Student: Our target is a UspA-domain universal stress protein from Alteromonadales: MSLKHILMPVDLAFNELVEREVSMALKLLDDDGVIDILFVDDTASHRRMAITAVSDRLTEKHSATELAVQAMFDAIIPKWNRGRCIIRHGAVSDEVVAQAKKSNADAIVMASAKPKFRSYLLGSNAAKIVRHAHCSVFVVR

The starting design is a 66-residue minibinder: PPKEFTAEEILEILKDGKDLFLFIDGSDEYVKELVVQLEDYGVRVEVFKNENGAFVLFLELEEKSN

Folding the sequences together gives this model.
């Protein structure tokens, strides 16, 4: 394949889908291409952590998330294809589109939990990303 | 910059899954030819444009009788 730079949004809870995302990304990628992974923390607890940044317990929870995302990156992406390991805060679809644009990604490769309806075969985040993207979006199911 | 994929490359990807959304930013002529070739391979294709005017193809590999 011929892509040089793929952005791969990931979710820490769905390891089986991550393997399929990586498999597709590697098929699309040029031999010397890179994969960035992106984790978006979109929960209300993120705002609460920012408000209570002096809390040691909330600080510990934030560090555990960073370590988990880094461990996933190191485990799933071959060393020679590693780009960046990126963590953002906000709405998933907004942050994915913004990061792909900022990084000049050639494509987004992502997983989507599946509804069975034709116009709604994508989960809500994937549908929003496809709607607003400036680059190719490949969705794994 | 976007890359124009061949129908063969897309078919190889589809063999791993049953459906695929593919955002394509290419000429009308490229997309029309791509759709014809994919349909010849037994891929069901639906085409529309996103908010940026780029083509989006919904692809499903159909069951073939030999």
């Amino acid at each position: 394949m011929s892509l040089k730079h793929i952005l791969m949004p990931v979710d820490l809870a769905f390891n089986e889908l991550v393997e399929r995302e990586v498999s597709m990304a590697l098929k699309l990628l040029d031999d010397d291409g890179v994969i960035d992974i992106l984790f978006v923390d979109d929960t209300a607890s993120h705002r609460r952590m920012a408000i209570t940044a002096v809390s040691d317990r909330l600080t510990e929870k934030h560090s555990a998330t960073e370590l988990a995302v880094q461990a996933m990156f190191d485990a799933i992406i071959p060393k020679w294809n590693r780009g960046r390991c990126i963590i953002r805060h906000g709405a998933v679809s907004d942050e994915v589109v913004a990061q792909a644009k900022k990084s000049n990604a050639d494509a987004i490769v992502m997983a989507s939990a599946k509804p069975k309806f034709r116009s709604y075969l994508l989960g809500s985040n994937a549908a929003k990303i496809v709607r607003h993207a400036h680059c190719s979006v490949f969705v794994v199911r | 910059p976007p890359k124009e994929f061949t129908a063969e490359e897309i078919l190889e990807i589809l063999k791993d899954g049953k459906d695929l959304f593919l955002f394509i930013d290419g000429s009308d002529e490229y997309v029309k030819e791509l759709v014809v070739q994919l349909e010849d391979y037994g891929v069901r294709v639906e085409v529309f444009k996103n908010e940026n005017g780029a083509f989006v193809l919904f692809l499903e590999l159909e069951e073939k009788s030999n």

How does it sit?

Tutor: All structures and outcomes here are computed, not measured. The binder's first strand lays Leu20 through Phe23 along target residues 133 to 139, while its Asp19 pairs with target Arg141. Its first helix meets target Met1, Lys27 and Leu28, and its residues 50 to 52 reach target Val130 through Ala133.

Student: Does Phe23Val make this a better or a worse binder?

Tutor: A better binder, as predicted, and it becomes the incumbent. Phe23 lay against target Ala133 through Ser136. Valine instead touches target Val130 and Val137, and backbone hydrogen bonds form with Val137 and Val139. The smaller side chain probably lets the strands pair more closely.

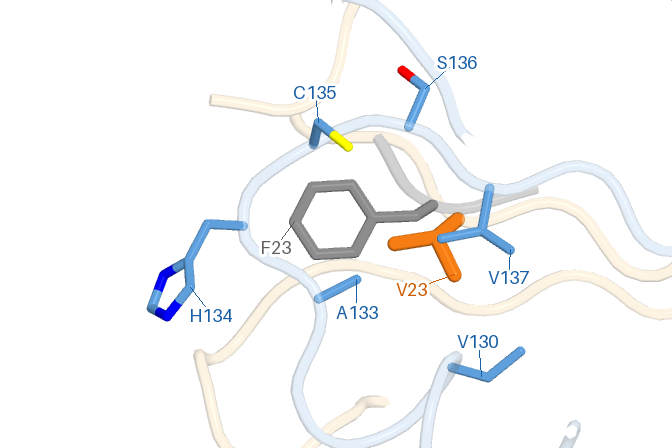
Phe23Val, with the old side chain gray, the new one orange, and target residues including Val130 and Val137 blue. Here and below, any dashes link polar atoms that lie close in one sampled model; the description keeps to bonds found in a majority of the models.

Student: Does adding Gly17Thr improve binding?

Tutor: Yes, a large predicted improvement, so it carries forward. Glycine had no lasting contact, whereas threonine hydrogen-bonds to the backbone of target Arg141. Binder Glu12 also engages target Lys27, so replacing flexible glycine may help settle the helix.

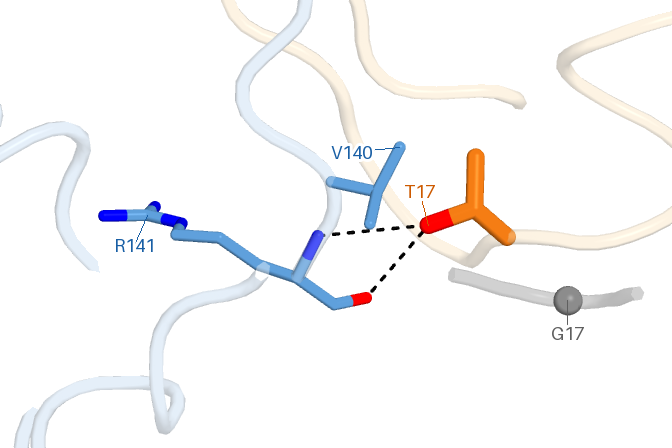
Gly17Thr beside target Val140 and Arg141.

Student: Is Lys18Tyr with Phe21Asp affinity-enhancing, affinity-reducing or neutral?

Tutor: Strongly affinity-reducing in the prediction. The pose shifts, and tyrosine reaches target Leu122 and Ala127, where lysine only grazed Lys114 and Arg141. Aspartate loses Phe21's contacts with target Tyr120, Leu122, Val139 and Arg141. A charge probably suits that largely greasy patch poorly, though neither swap is isolated.

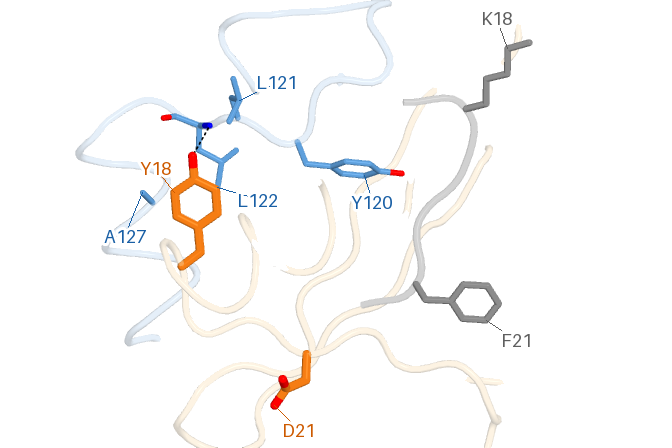
Lys18Tyr and Phe21Asp near target Tyr120, Leu122 and Ala127, with the old binder laid onto the new pose.

Student: What does Glu51Arg do to complex formation?

Tutor: It is predicted to be strongly disfavored. Glutamate made a salt bridge with target Arg131 and a hydrogen bond to His132. Arginine keeps the backbone bond to Arg131 but puts two positive charges together, which suggests repulsion.

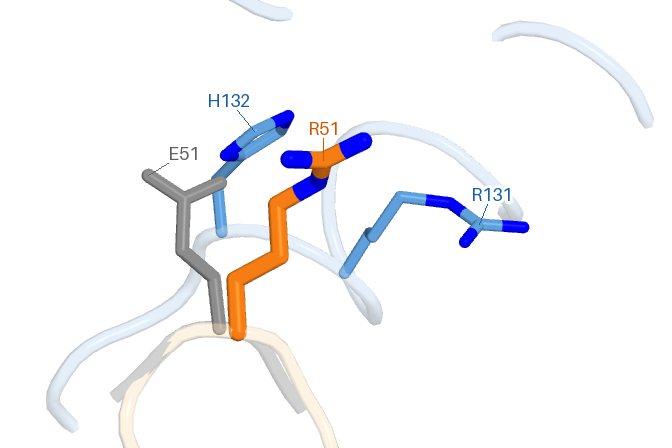
Glu51Arg beside target Arg131 and His132.

Student: Does Glu51Asp make the binder stickier?

Tutor: No, about equally sticky by prediction, so the incumbent stays. The shorter acid preserves both the salt bridge to target Arg131 and the hydrogen bond to His132.

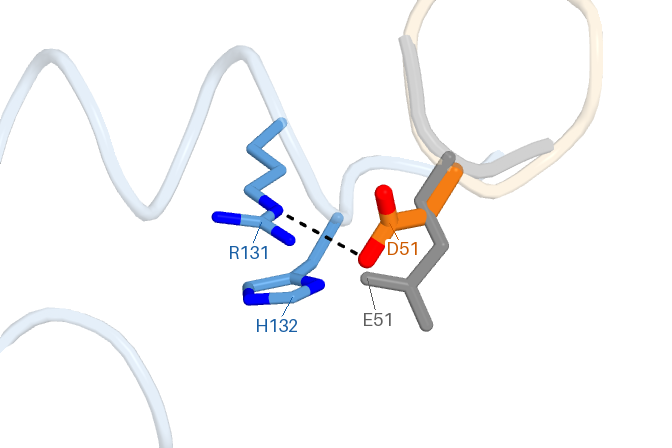
Glu51Asp beside target Arg131 and His132.

Student: If we make Pro2Ser and Val23Ile, do we lose affinity?

Tutor: Yes, predicted affinity falls sharply. Serine gives up proline's packing against target His134 and Cys135. Isoleucine still touches target Val130 and Val137 but loses the backbone bond to Val137. This round cannot apportion the damage.

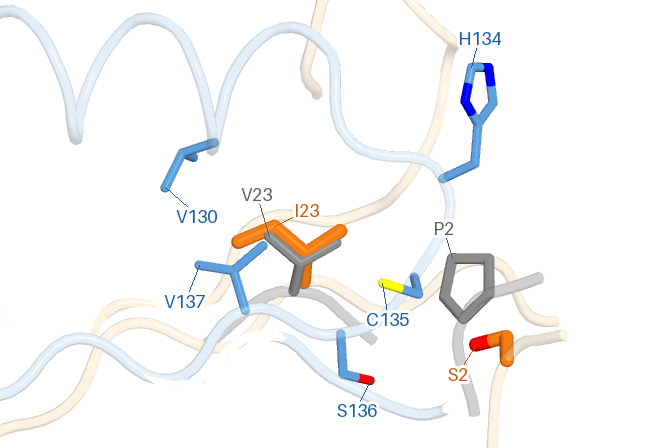
Pro2Ser and Val23Ile with target Val130 and His134 through Val137.

Student: Does Asp19Pro give a better or a worse binder?

Tutor: A far worse one, as modelled. In the incumbent, aspartate forms salt bridges with target Lys114 and Arg141, while proline merely rests against Arg141. Losing the charge is a likely cause, and proline may also strain the strand here.

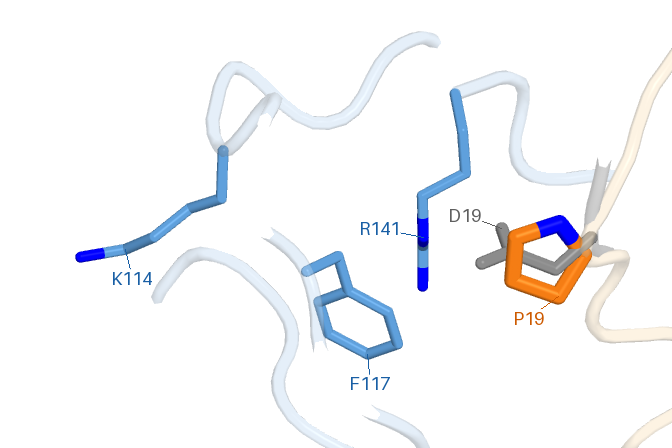
Asp19Pro near target Lys114, Phe117 and Arg141.

Student: Is Asn52Ile an improvement?

Tutor: No, a large predicted regression. Asparagine hydrogen-bonds to the backbone of target His132 and Ala133. Isoleucine's side chain cannot, and its contact with target His134 apparently fails to compensate.

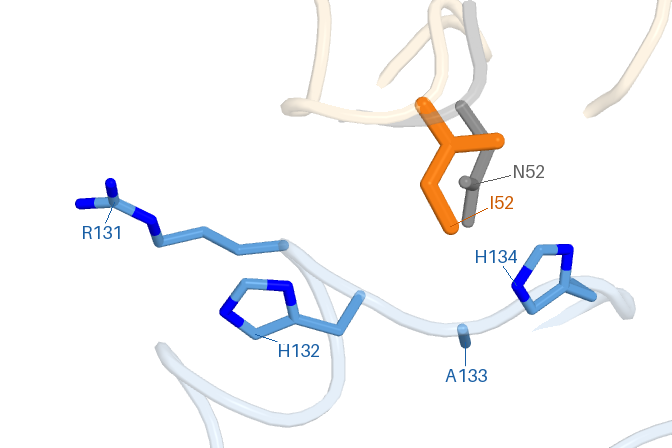
Asn52Ile beside target Arg131 through His134.

Student: How would you classify Pro2Lys?

Tutor: Strongly affinity-reducing, the prediction says. Proline's contacts with target His134 and Cys135 vanish, and lysine finds no stable partner. Neighboring binder Lys3 also lets go of target Asp106 and Ser136, so proline's rigidity may help position this end of the chain.

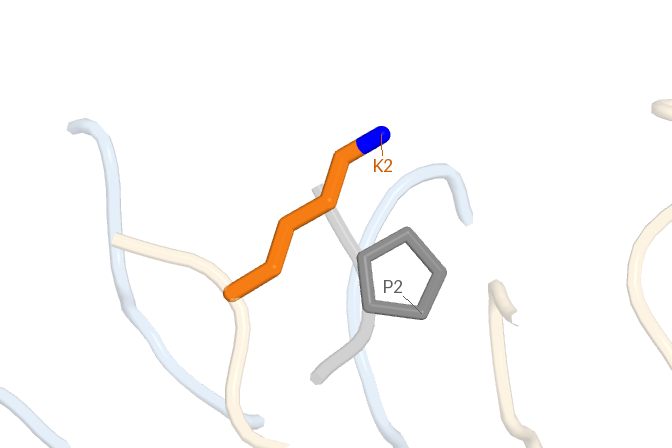
Pro2Lys, with the old binder laid onto the new pose and no target residue close enough to draw.

Student: What do you predict for complex formation with Glu9Asp?

Tutor: It is expected to be strongly disfavored. Both acids touch target Met1, so the local contact does not explain it. Elsewhere, binder Pro2 and Lys3 lose contacts, and aspartate's weaker preference for helices may contribute.

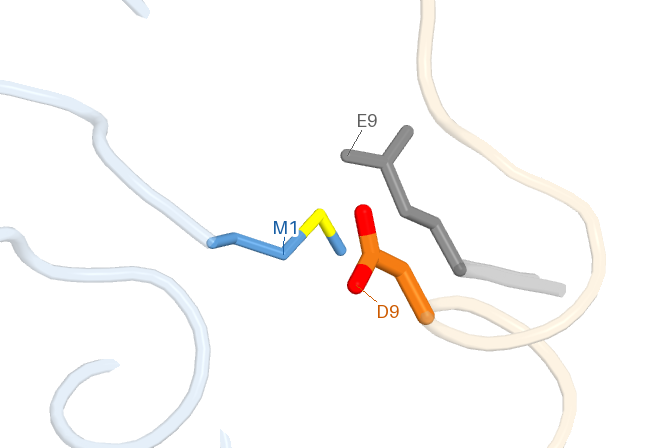
Glu9Asp beside target Met1.

Student: Is the binder stickier with Val23Met?

Tutor: No, it is modelled as much less sticky. Methionine retains target Val130 and Val137 and reaches Ala133, but loses valine's packing and hydrogen bond with Ser136. The longer chain may crowd the paired strands.

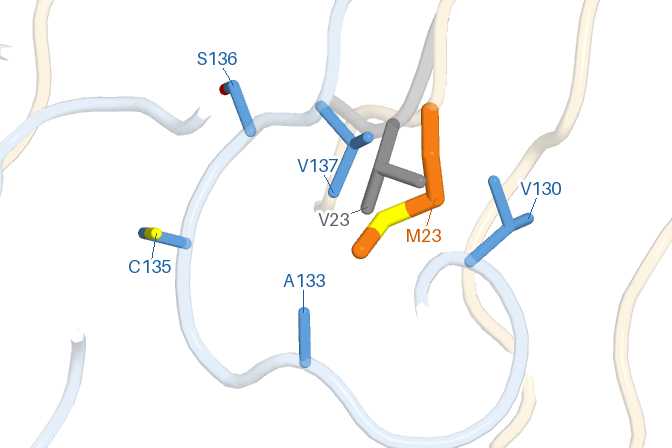
Val23Met among target Val130, Ala133, Ser136 and Val137.

Student: Do we lose affinity with Phe21Pro and Asp25Pro together?

Tutor: No, we gain predicted affinity, and this becomes the incumbent. Pro21 gives up target Tyr120 but keeps Leu122, Val139 and Arg141. Its backbone bond to Val139 survives, since proline's carbonyl can still accept one. Pro25 nestles against target Cys135 and Ser136, where aspartate had no lasting contact. Added packing and rigidity may both help, but the credit belongs to the pair.

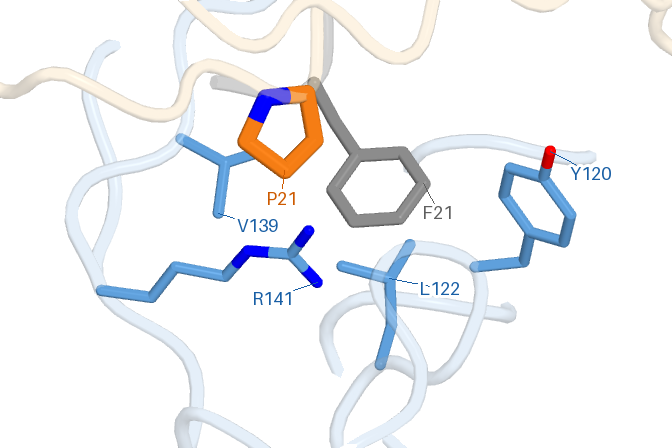
Phe21Pro among target Tyr120, Leu122, Val139 and Arg141.

Student: Is the binder better or worse with Glu51Val?

Tutor: Neither; it is predicted to stay comparable, and the incumbent keeps glutamate. Valine loses the salt bridge to target Arg131 but retains the backbone bond and touches both Arg131 and His132. Avoiding a positive charge here seems to matter more than supplying a negative one.

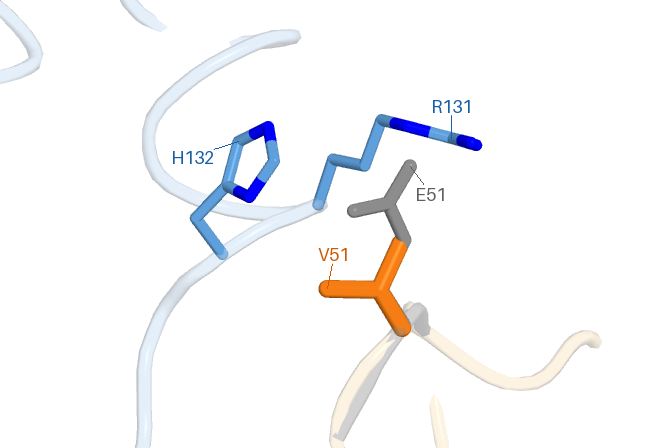
Glu51Val beside target Arg131 and His132.

Student: Does Val23Ile alone improve binding?

Tutor: No, a large computed regression. Isoleucine keeps valine's contacts with target Val130 and Val137 and even adds a hydrogen bond to Ser136, so the contacts offer no explanation. Together with phenylalanine and methionine, it suggests a tight size limit.

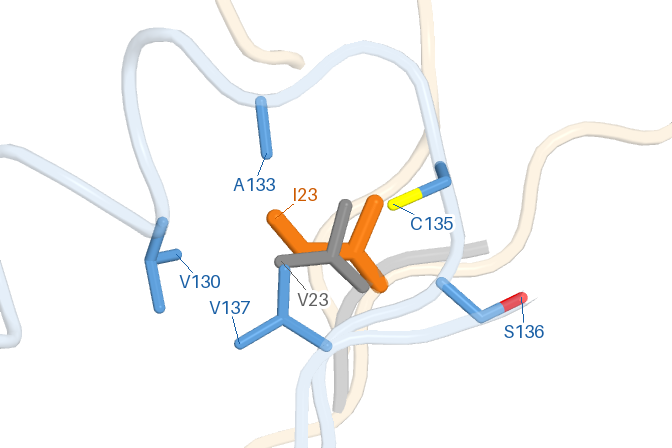
Val23Ile among target Val130, Ser136 and Val137.

Student: How do you classify Asp19Ser combined with Val23Ile?

Tutor: As strongly affinity-reducing, by prediction. No reliable placement of the binder emerges, so new contacts cannot be described. Serine removes the charge that paired with target Arg141, but isoleucine is already damaging alone, leaving serine's share unknown.

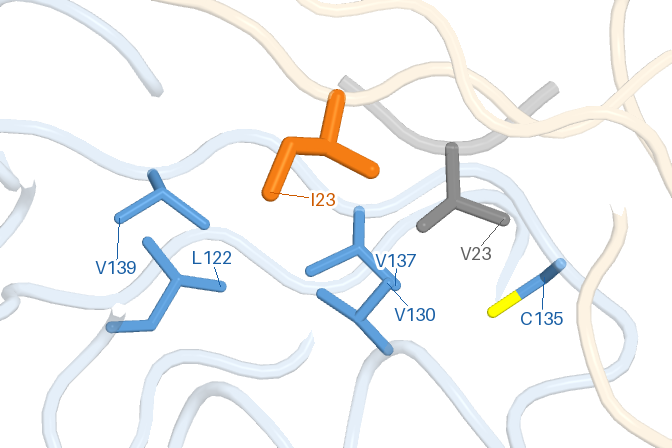
Val23Ile near target Leu122, Val130, Val137 and Val139.

Student: How should Leu20Val affect complex formation?

Tutor: It is predicted to be disfavored. Leucine spans target Met24 and Phe138, while valine reaches only Met24, and binder Ile13 loses target Leu28. Valine appears too short for this hydrophobic patch.

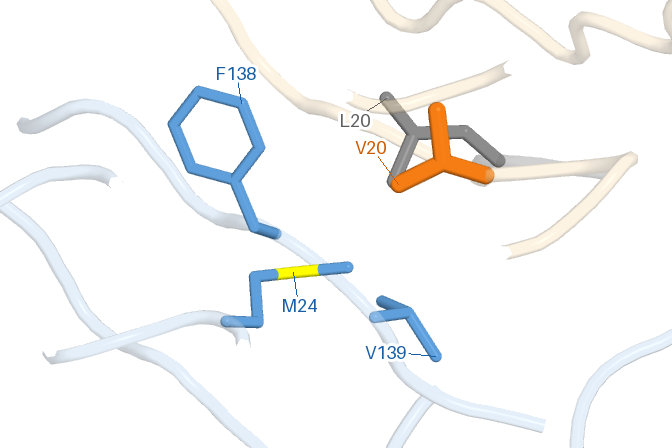
Leu20Val near target Met24, Phe138 and Val139.

Student: Do Glu9Phe and Asn50Tyr make it stickier?

Tutor: No, it is expected to be far less sticky. Glu9 touched target Met1, and Asn50 hydrogen-bonded to the backbone of target Val130 and Ala133. The variant's placement is too uncertain to read. Bulky rings may disrupt either site, but neither swap can be blamed individually.

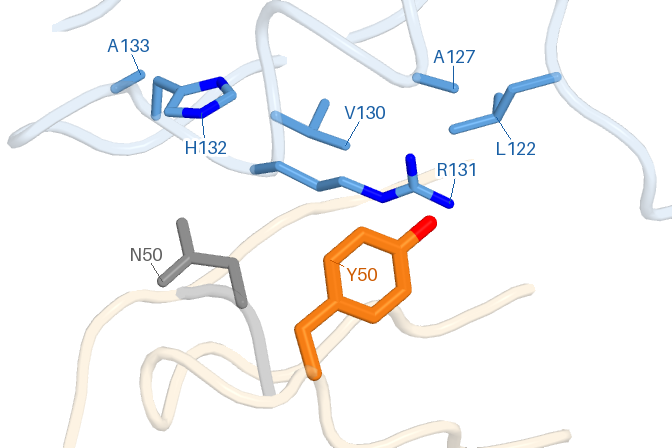
Asn50Tyr near target Val130 through Ala133.

Student: Which design comes out best overall?

Tutor: The one carrying Gly17Thr, Phe21Pro, Phe23Val and Asp25Pro, which has a confidently modelled interface and is predicted to bind far better than the start: PPKEFTAEEILEILKDTKDLPLVIPGSDEYVKELVVQLEDYGVRVEVFKNENGAFVLFLELEEKSN

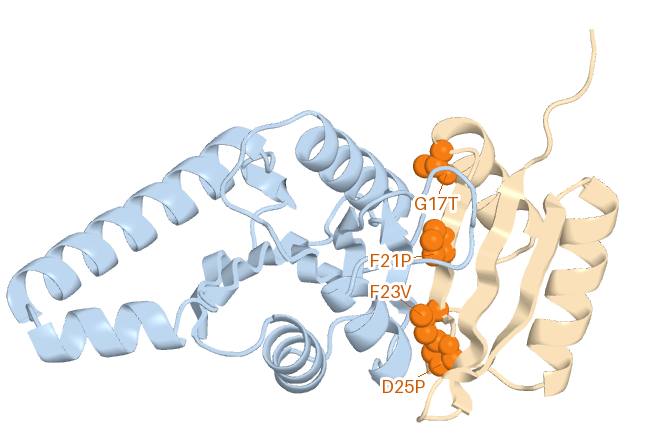
The whole final complex, with the target pale blue, the binder pale orange, and side chains that differ from the start as orange spheres.

Student: What does this target want from a binder?

Tutor: The predictions favor a strand that pairs with the backbone of target Val137 and Val139 and carries carefully sized nonpolar side chains. On the binder, that means compact valine at 23, leucine at 20 to reach target Phe138, and a nonpolar residue at 21 over target Leu122. Prolines at 21 and 25 are favored as a pair. Threonine is preferred to glycine at 17, where it finally rests against target Met24, while binder Phe5 and Ile13 cover target Leu28 and Phe138.

Around that core, they favor binder Asp19 facing target Arg141, and asparagine at 52, possibly also at 50, bonding to the target backbone around Ala133. Binder Pro2 and Glu9 are best kept, for less clear reasons, while position 51 accepts glutamate, aspartate or valine. They argue against a positive charge beside target Arg131, anything larger than valine at binder position 23, shortening binder Leu20, and trading the polar anchors at 19 and 52 for nonpolar contact.